# Reshaping a minibinder against a reactive intermediate/imine deaminase

Target deaminase: MKKIISTDNAPSAIGTYSQAILANDFLFISGQIPLDPEKMELVEGIDNQIRMVFKNIKEILKEANMSYSNIIKLTILLDNLENFEKVNEIMGQLFDKPYPARAAYEVAKLPKNSSIEIETIAYQGSE

Starting 90-residue binder: GRAERAYGIANRLMFEDPEASTRLGYAYKQFRKVFKDAPELADRQFQILVLLYEADRELGLEAIAVIETGDPAEVRAVAAYLEERADELQ

Predicted starting complex, target first:
Amino acid sequence: MKKIISTDNAPSAIGTYSQAILANDFLFISGQIPLDPEKMELVEGIDNQIRMVFKNIKEILKEANMSYSNIIKLTILLDNLENFEKVNEIMGQLFDKPYPARAAYEVAKLPKNSSIEIETIAYQGSE
Amino acid sequence: GRAERAYGIANRLMFEDPEASTRLGYAYKQFRKVFKDAPELADRQFQILVLLYEADRELGLEAIAVIETGDPAEVRAVAAYLEERADELQ
């Protein structure tokens, strides 16, 4: 069973994709970039960008009645891998153990020249 | 169709003209507010707006500027104008 998940408290999905899809207790969240959901504008500064991406992910999780603890996989796209240390620092503040599975790598270009994009898979199990 | 063409243009602008992409994204949010019980209508108005912007940049920018005021009456007026132009912008 597949259900569209969408909230106005995260950046609107504009294009041929959904903000998130819930399928058999798995939530697949489209890559989030650090847009303010109201202004649709990138926030400034890498610290603020990382926090805004996670905030946008949090709002989408909430729409599916989930939280960060339901995240099982993050894929972190960076325009510069030097920023990975700051991602680790902020994740340490936002997540409780056990931490989600994770991949991170540097990409040639991100939408709107953002410095970070995160794709998320979450699971509505008894964890 | 119209949706695929409009989204193709919008996607291209994300990389080629982030400022225009930002303004169009904000315009979409204004349509979503005005048409909150009819999200498909917000989608349609956005698609027509993107096609207008591509076809006539100055007119598109003027429409965007009116939407950016955030006034629901003005946003609805732009939406009505876009509907009148819809057949020309296929």

The site consisted of three stretches of target loop: D8 to T16, including the hydrophobic I14; P37 to E41, which was rich in charge; and K109 to K112. The binder met them mainly with helices 1 and 2, while F46 reached in from helix 3. All structures and outcomes here were computed, not measured in the laboratory.

## Candidate 1

With Y7F, S21A and T22G, the modelled interface deteriorated sharply, and the binder could not be placed reliably. Y7, on helix 1, had rested against target G15, while S21 and T22, on helix 2, had hydrogen-bonded to target K112. Removing both of that lysine's hydroxyl partners may have been costly.

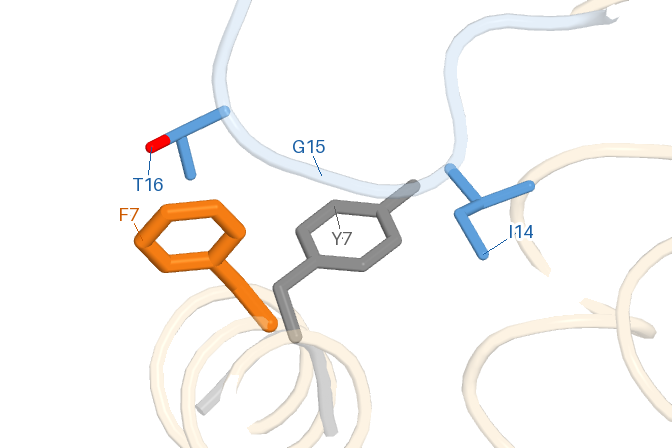
Y7F beside target I14, G15 and T16, with the old side chain gray, the new one orange and target residues blue. Only one of the repeated predictions is pictured each time, with dashes for its possible hydrogen bonds; a bond that most other predictions lack is treated as absent in the text.

## Candidate 2

P18G, S21T and K29E gave a far inferior model with no dependable pose. On helix 2, P18 and S21 had contacted target K112, and K29 had hydrogen-bonded to the backbone of target D8 and P37. Glutamate cannot donate those bonds, and the acidic surroundings would probably repel it.

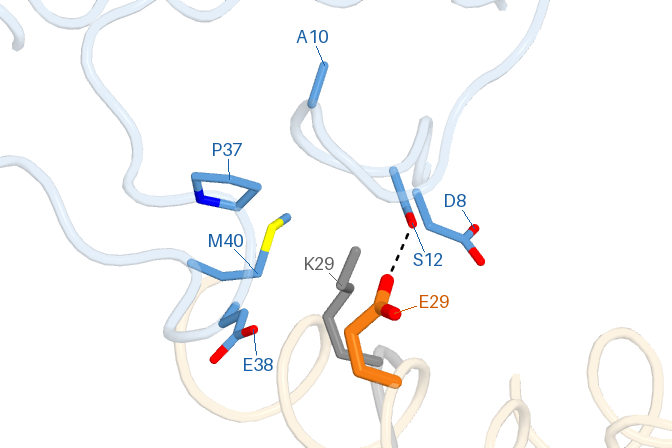
K29E near target D8, P37, E38 and M40.

## Candidate 3

T22W and G25F made the modelled interface much worse, leaving the binding mode uncertain. T22 had lain against target E41 and bonded to K112, while binder G25 only grazed target I14 and M40. Two large rings may have held helix 2 off the surface.

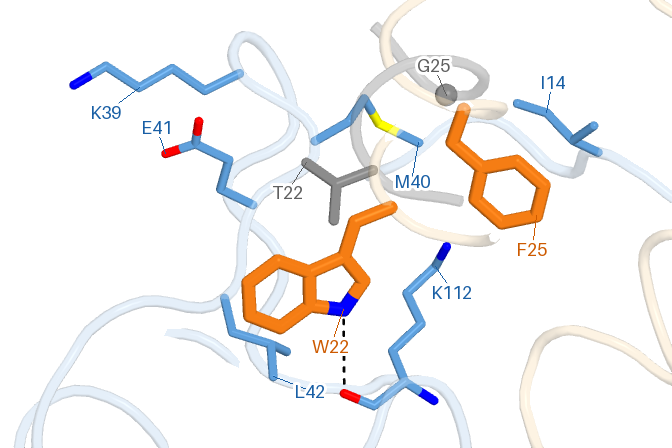
T22W and G25F among target I14, M40, E41 and K112.

## Candidate 4

The pair F15M and R32K was inferior by the score. M15, on helix 1, kept the contacts with target K109 and P111 and added L110. K32, on helix 2, kept the salt bridge to target D8 and gained a hydrogen bond to S12. The contacts did not explain the decline.

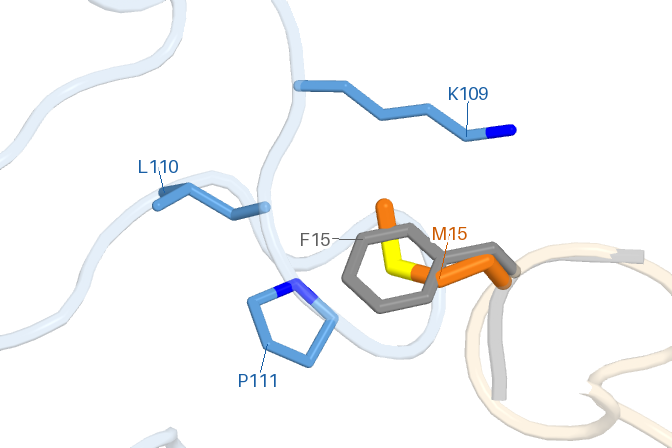
F15M against target K109, L110 and P111.

## Candidate 5

After Y7K, M14Q and P18L, the modelled interface deteriorated. K7 reached target T16 as well as G15, Q14 retained the backbone hydrogen bond to target K112, and L18 touched both K112 and N113. Binder N11 and K29 also gained contacts, so a wider footprint was not enough.

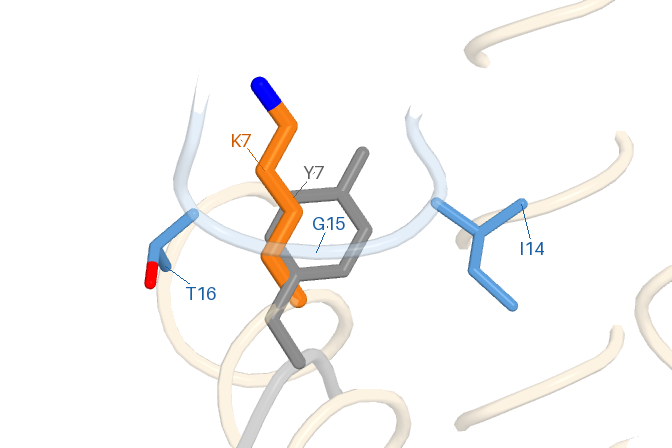
Y7K beside target I14, G15 and T16.

## Candidate 6

Y7F, T22V, G25D and K29D scored far below the starting design, and no trustworthy pose emerged. Valine lacked the hydroxyl that T22 had offered target K112. The aspartates brought negative charge to a face that had approached target D8, E38 and E41, a likely mismatch.

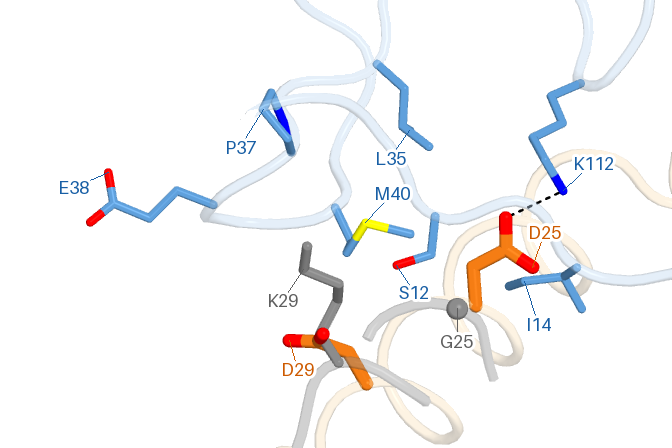
K29D and G25D near target I14, P37, E38 and M40.

## Candidate 7

Combining F15D, T22R and K29R caused a steep deterioration, with the binder's position unresolved. Aspartate removed the ring that had covered target K109 and P111, and R22 put positive charge where threonine had bonded to target K112. K29R preserved charge, but its own effect could not be separated.

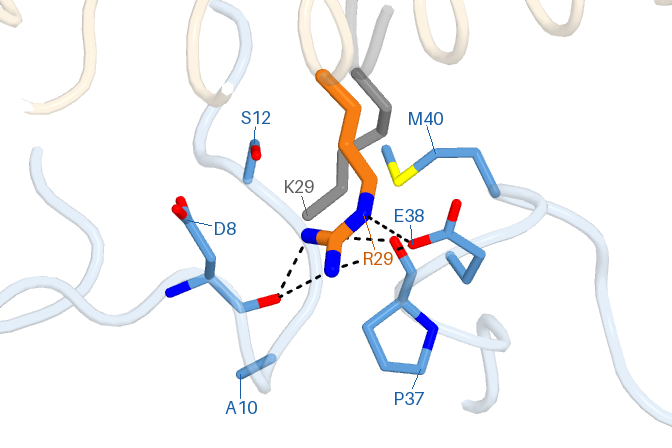
K29R near target D8, P37, E38 and M40.

## Candidate 8

F15L with Y28P was markedly inferior and produced no credible complex. Leucine offered less surface to target K109 and P111. Proline removed the ring that had lain on target S12 and I14, and probably distorted helix 2 as well.

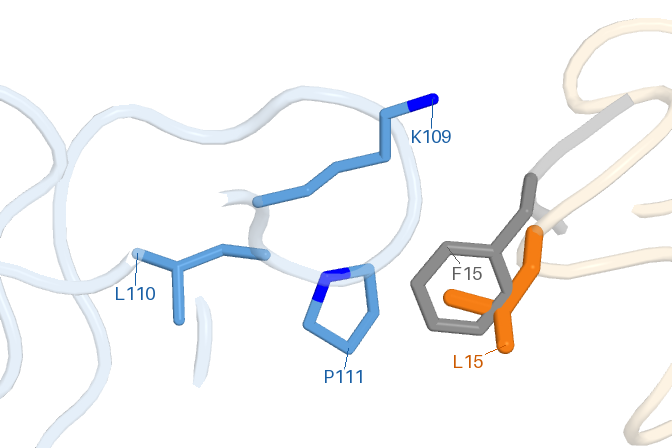
F15L beside target K109, L110 and P111.

## Candidate 9

Under Y26E, Y28K, K33Y and F46P, the modelled interface deteriorated badly and the pose became doubtful. Y26 had packed against target K39, Y28 and F46 had both met target I14, and K33 had paired with target E38. Three rings and a salt bridge were replaced together, and proline may have disturbed helix 3.

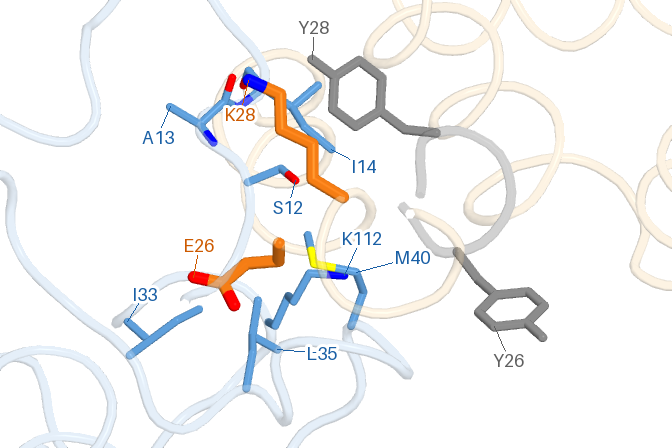
Y28K and Y26E laid onto the earlier pose, near target S12, I14 and M40.

## Candidate 10

Y7M, F15M and R32M lowered the score. M7 touched target I14 and G15, M15 preserved the contacts with target K109 and P111, and binder K29 gained a bond to target S12. Uncharged M32, however, lost the salt bridge to target D8, a plausible cost.

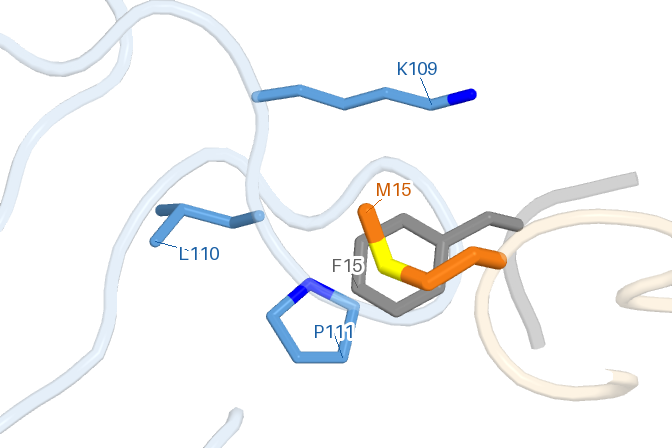
F15M alongside target K109, L110 and P111.

## Candidate 11

F15D, P18T and K33I proved greatly inferior, with no settled placement of the binder. F15 and P18 had supplied nonpolar surface to target K109, P111 and K112, and both became polar. Isoleucine could not replace K33's salt bridge to target E38.

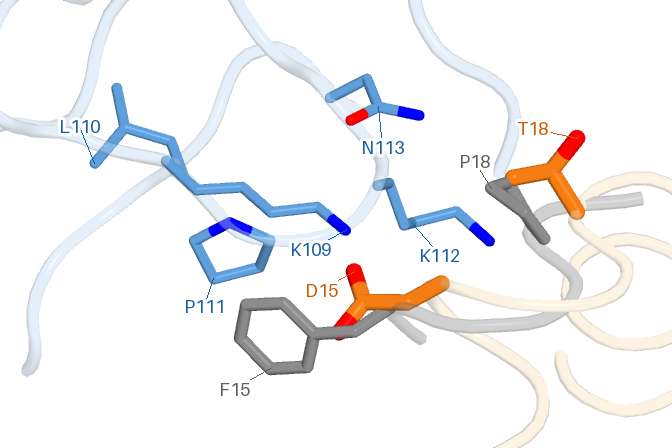
F15D and P18T along target K109 to N113.

## Candidate 12

The modelled interface under Y26W and K33R deteriorated, and its geometry was uncertain. Y26 had lain on target K39, and K33 had paired with target E38. Both changes kept the chemical class but added bulk, so shape may have mattered. The starting sequence was still the best design so far.

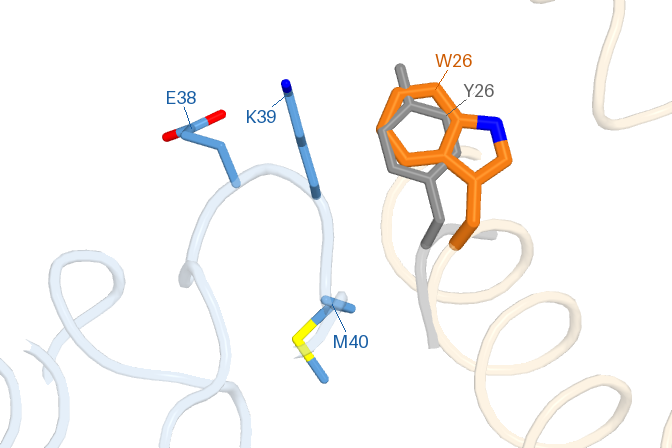
Y26W beside target E38, K39 and M40.

## Candidate 13

With A10S, S21E and Y26F, the modelled interface improved. E21 turned a hydrogen bond with target K112 into a salt bridge, the most obvious explanation, although the changes were not tested separately. F26 still packed against target K39 without the hydroxyl, and S10, on helix 1, made no consistent contact. Binder M14 now lay against target K112, and P18 formed a backbone hydrogen bond to it. All three changes were carried forward.

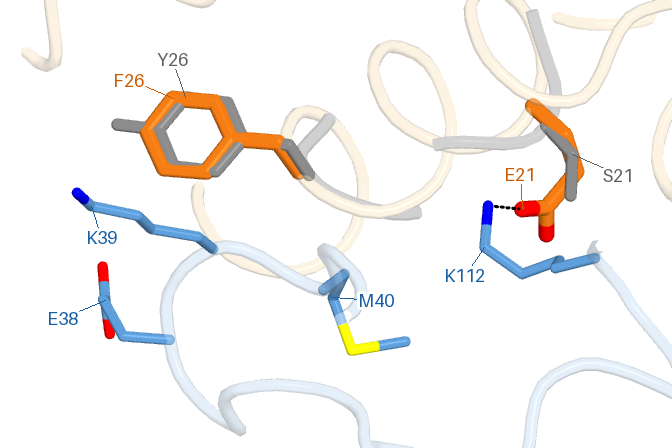
Y26F and S21E with target E38, K39, M40 and K112.

## Candidate 14

Y7L, M14Q, E21K and K29E fell far below the best design so far, without a reliable pose. Y7 had packed on target G15, and M14 on P111 and K112. The two charge reversals looked especially unsuitable: lysine replaced the partner of target K112, and glutamate replaced a donor to target D8, S12 and P37.

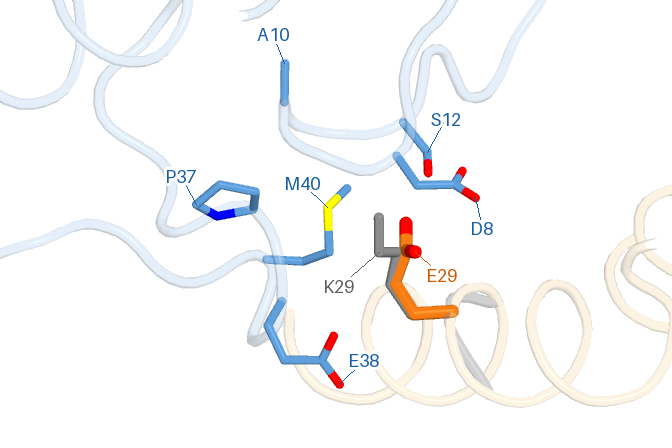
K29E laid onto the earlier pose, near target D8, S12, P37 and E38.

## Candidate 15

F26Y and Y28R brought a severe deterioration and left the docking ambiguous. Tyrosine at 26 had already packed against target K39 in the starting design, so suspicion fell mainly on R28. A flexible, charged chain was probably a poor substitute for the ring on target S12 and I14.

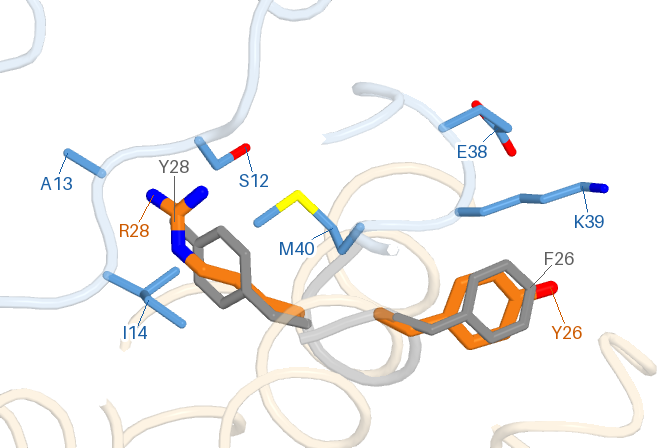
F26Y and Y28R near target S12, I14 and K39.

## Candidate 16

F15W with V66R was superior by the score. The larger ring spanned target K109, L110 and P111, while R66, on helix 4, had no persistent contact. M15 had also reached L110 in candidate 4, so broad aromatic packing may have mattered more than reach. Binder S10 gained a hydrogen bond to the backbone of target I14, E21 packed against I14, and K29 bonded to the backbone of target A10. Both changes were kept, with neither isolated.

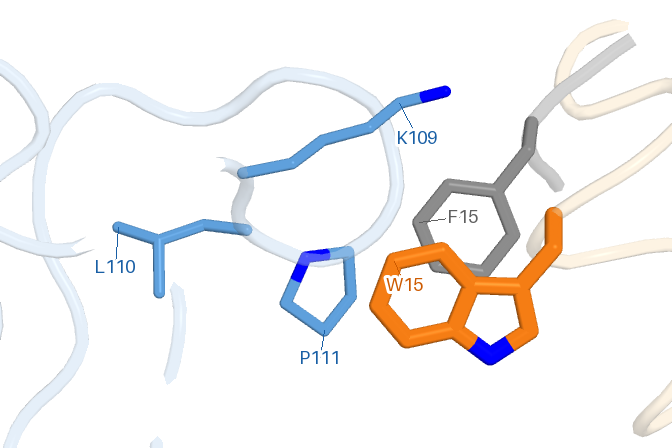
F15W against target K109, L110 and P111.

## Candidate 17

K36R and Q45H made the modelled interface worse. Neither position, one in a loop and the other on helix 3, engaged the target consistently before or after. Binder S10 and E21 nevertheless lost their contacts with target I14, suggesting an indirect shift in the fit.

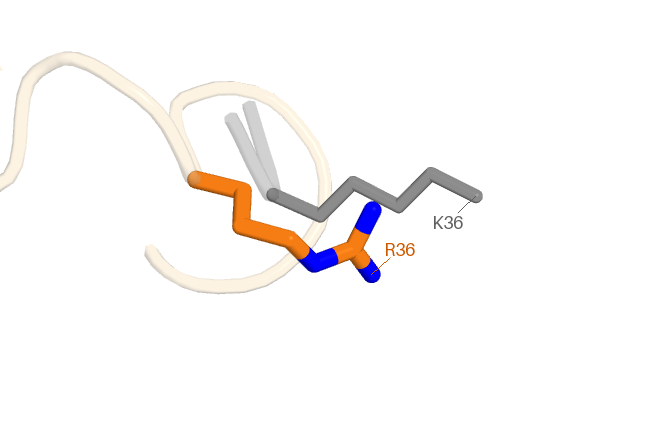
K36R, with no target residue close enough to be drawn.

## Candidate 18

The set R2L, N11D, Q45H and R57P improved the modelled interface. On helix 1, N11 had merely brushed target T16, whereas D11 packed against G15 and T16 and hydrogen-bonded to both the backbone and side chain of T16. A carboxylate is well suited to accepting such bonds. The other three positions made no steady contacts, so D11 was the likeliest contributor, though it was not tested alone. All four were carried forward, including Q45H, which had also appeared in candidate 17.

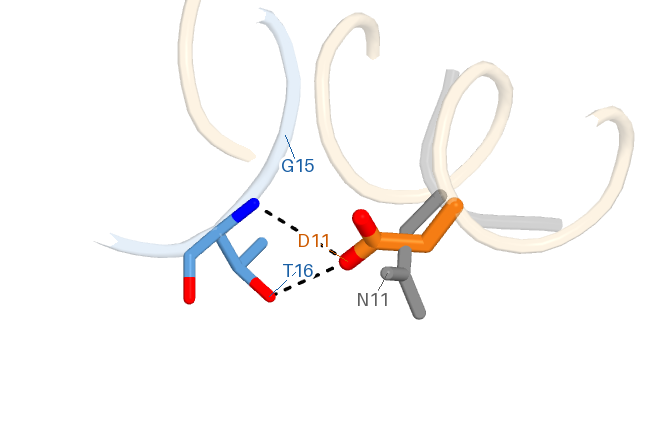
N11D beside target G15 and T16.

## Candidate 19

S10V, W15M, G25Y and Y28V were far inferior to the best design so far and yielded no convincing pose. V10 lacked the hydroxyl that had suited the backbone of target I14. M15 gave up the ring on target K109 to P111, and V28 the one on S12 and I14. Tyrosine may also have crowded the space beside target I14 and M40.

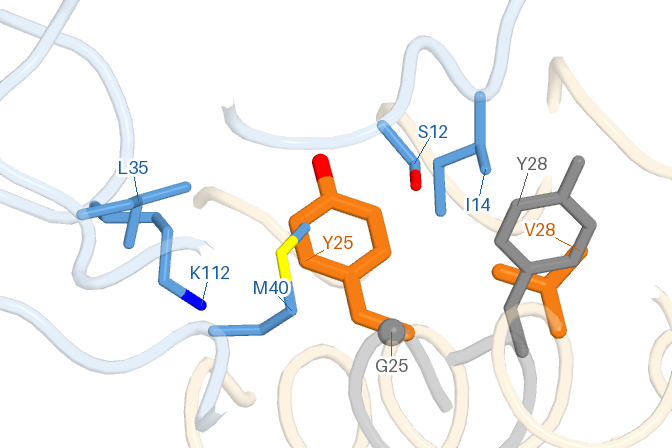
G25Y and Y28V near target S12, I14 and M40.

## The best design and what the target wants

Candidate 18 was the best overall, with a confidently modelled interface far superior to the starting one.

Final sequence: GLAERAYGISDRLMWEDPEAETRLGFAYKQFRKVFKDAPELADRHFQILVLLYEADPELGLEAIARIETGDPAEVRAVAAYLEERADELQ

It carried R2L, A10S, N11D, F15W, S21E, Y26F, Q45H, R57P and V66R.

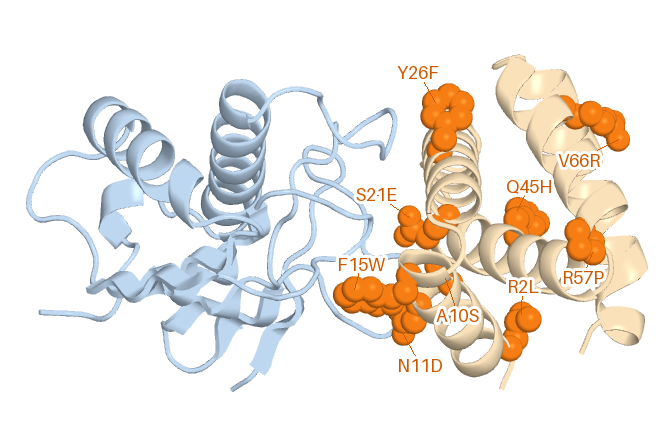
The final complex, with the target pale blue, the binder pale orange and the changed side chains as orange spheres.

Because changes always came in groups, the preferences at individual positions remained inferences. Along the target's S12 to T16 stretch, the predictions favored aromatic packing from binder Y7, Y28 and F46, with small hydrogen-bonding side chains at 10 and 11, serine and aspartate. At the target's K109 to K112 loop, they favored a broad ring at binder 15, nonpolar M14 and P18, and polar partners for the lysine: glutamate at 21 and threonine at 22. The target's acidic D8 and E38 were best met by binder R32 and K33, with K29 donating hydrogen bonds to the neighboring loops and F26 lying against target K39.

The predictions disfavored designs with acid at binder 15 or 29, positive charge facing target K112, or proline in place of the rings at 28 and 46. Every design that replaced Y28, T22 or G25 scored far worse, so they favored keeping that ring, that hydroxyl and the open space at 25.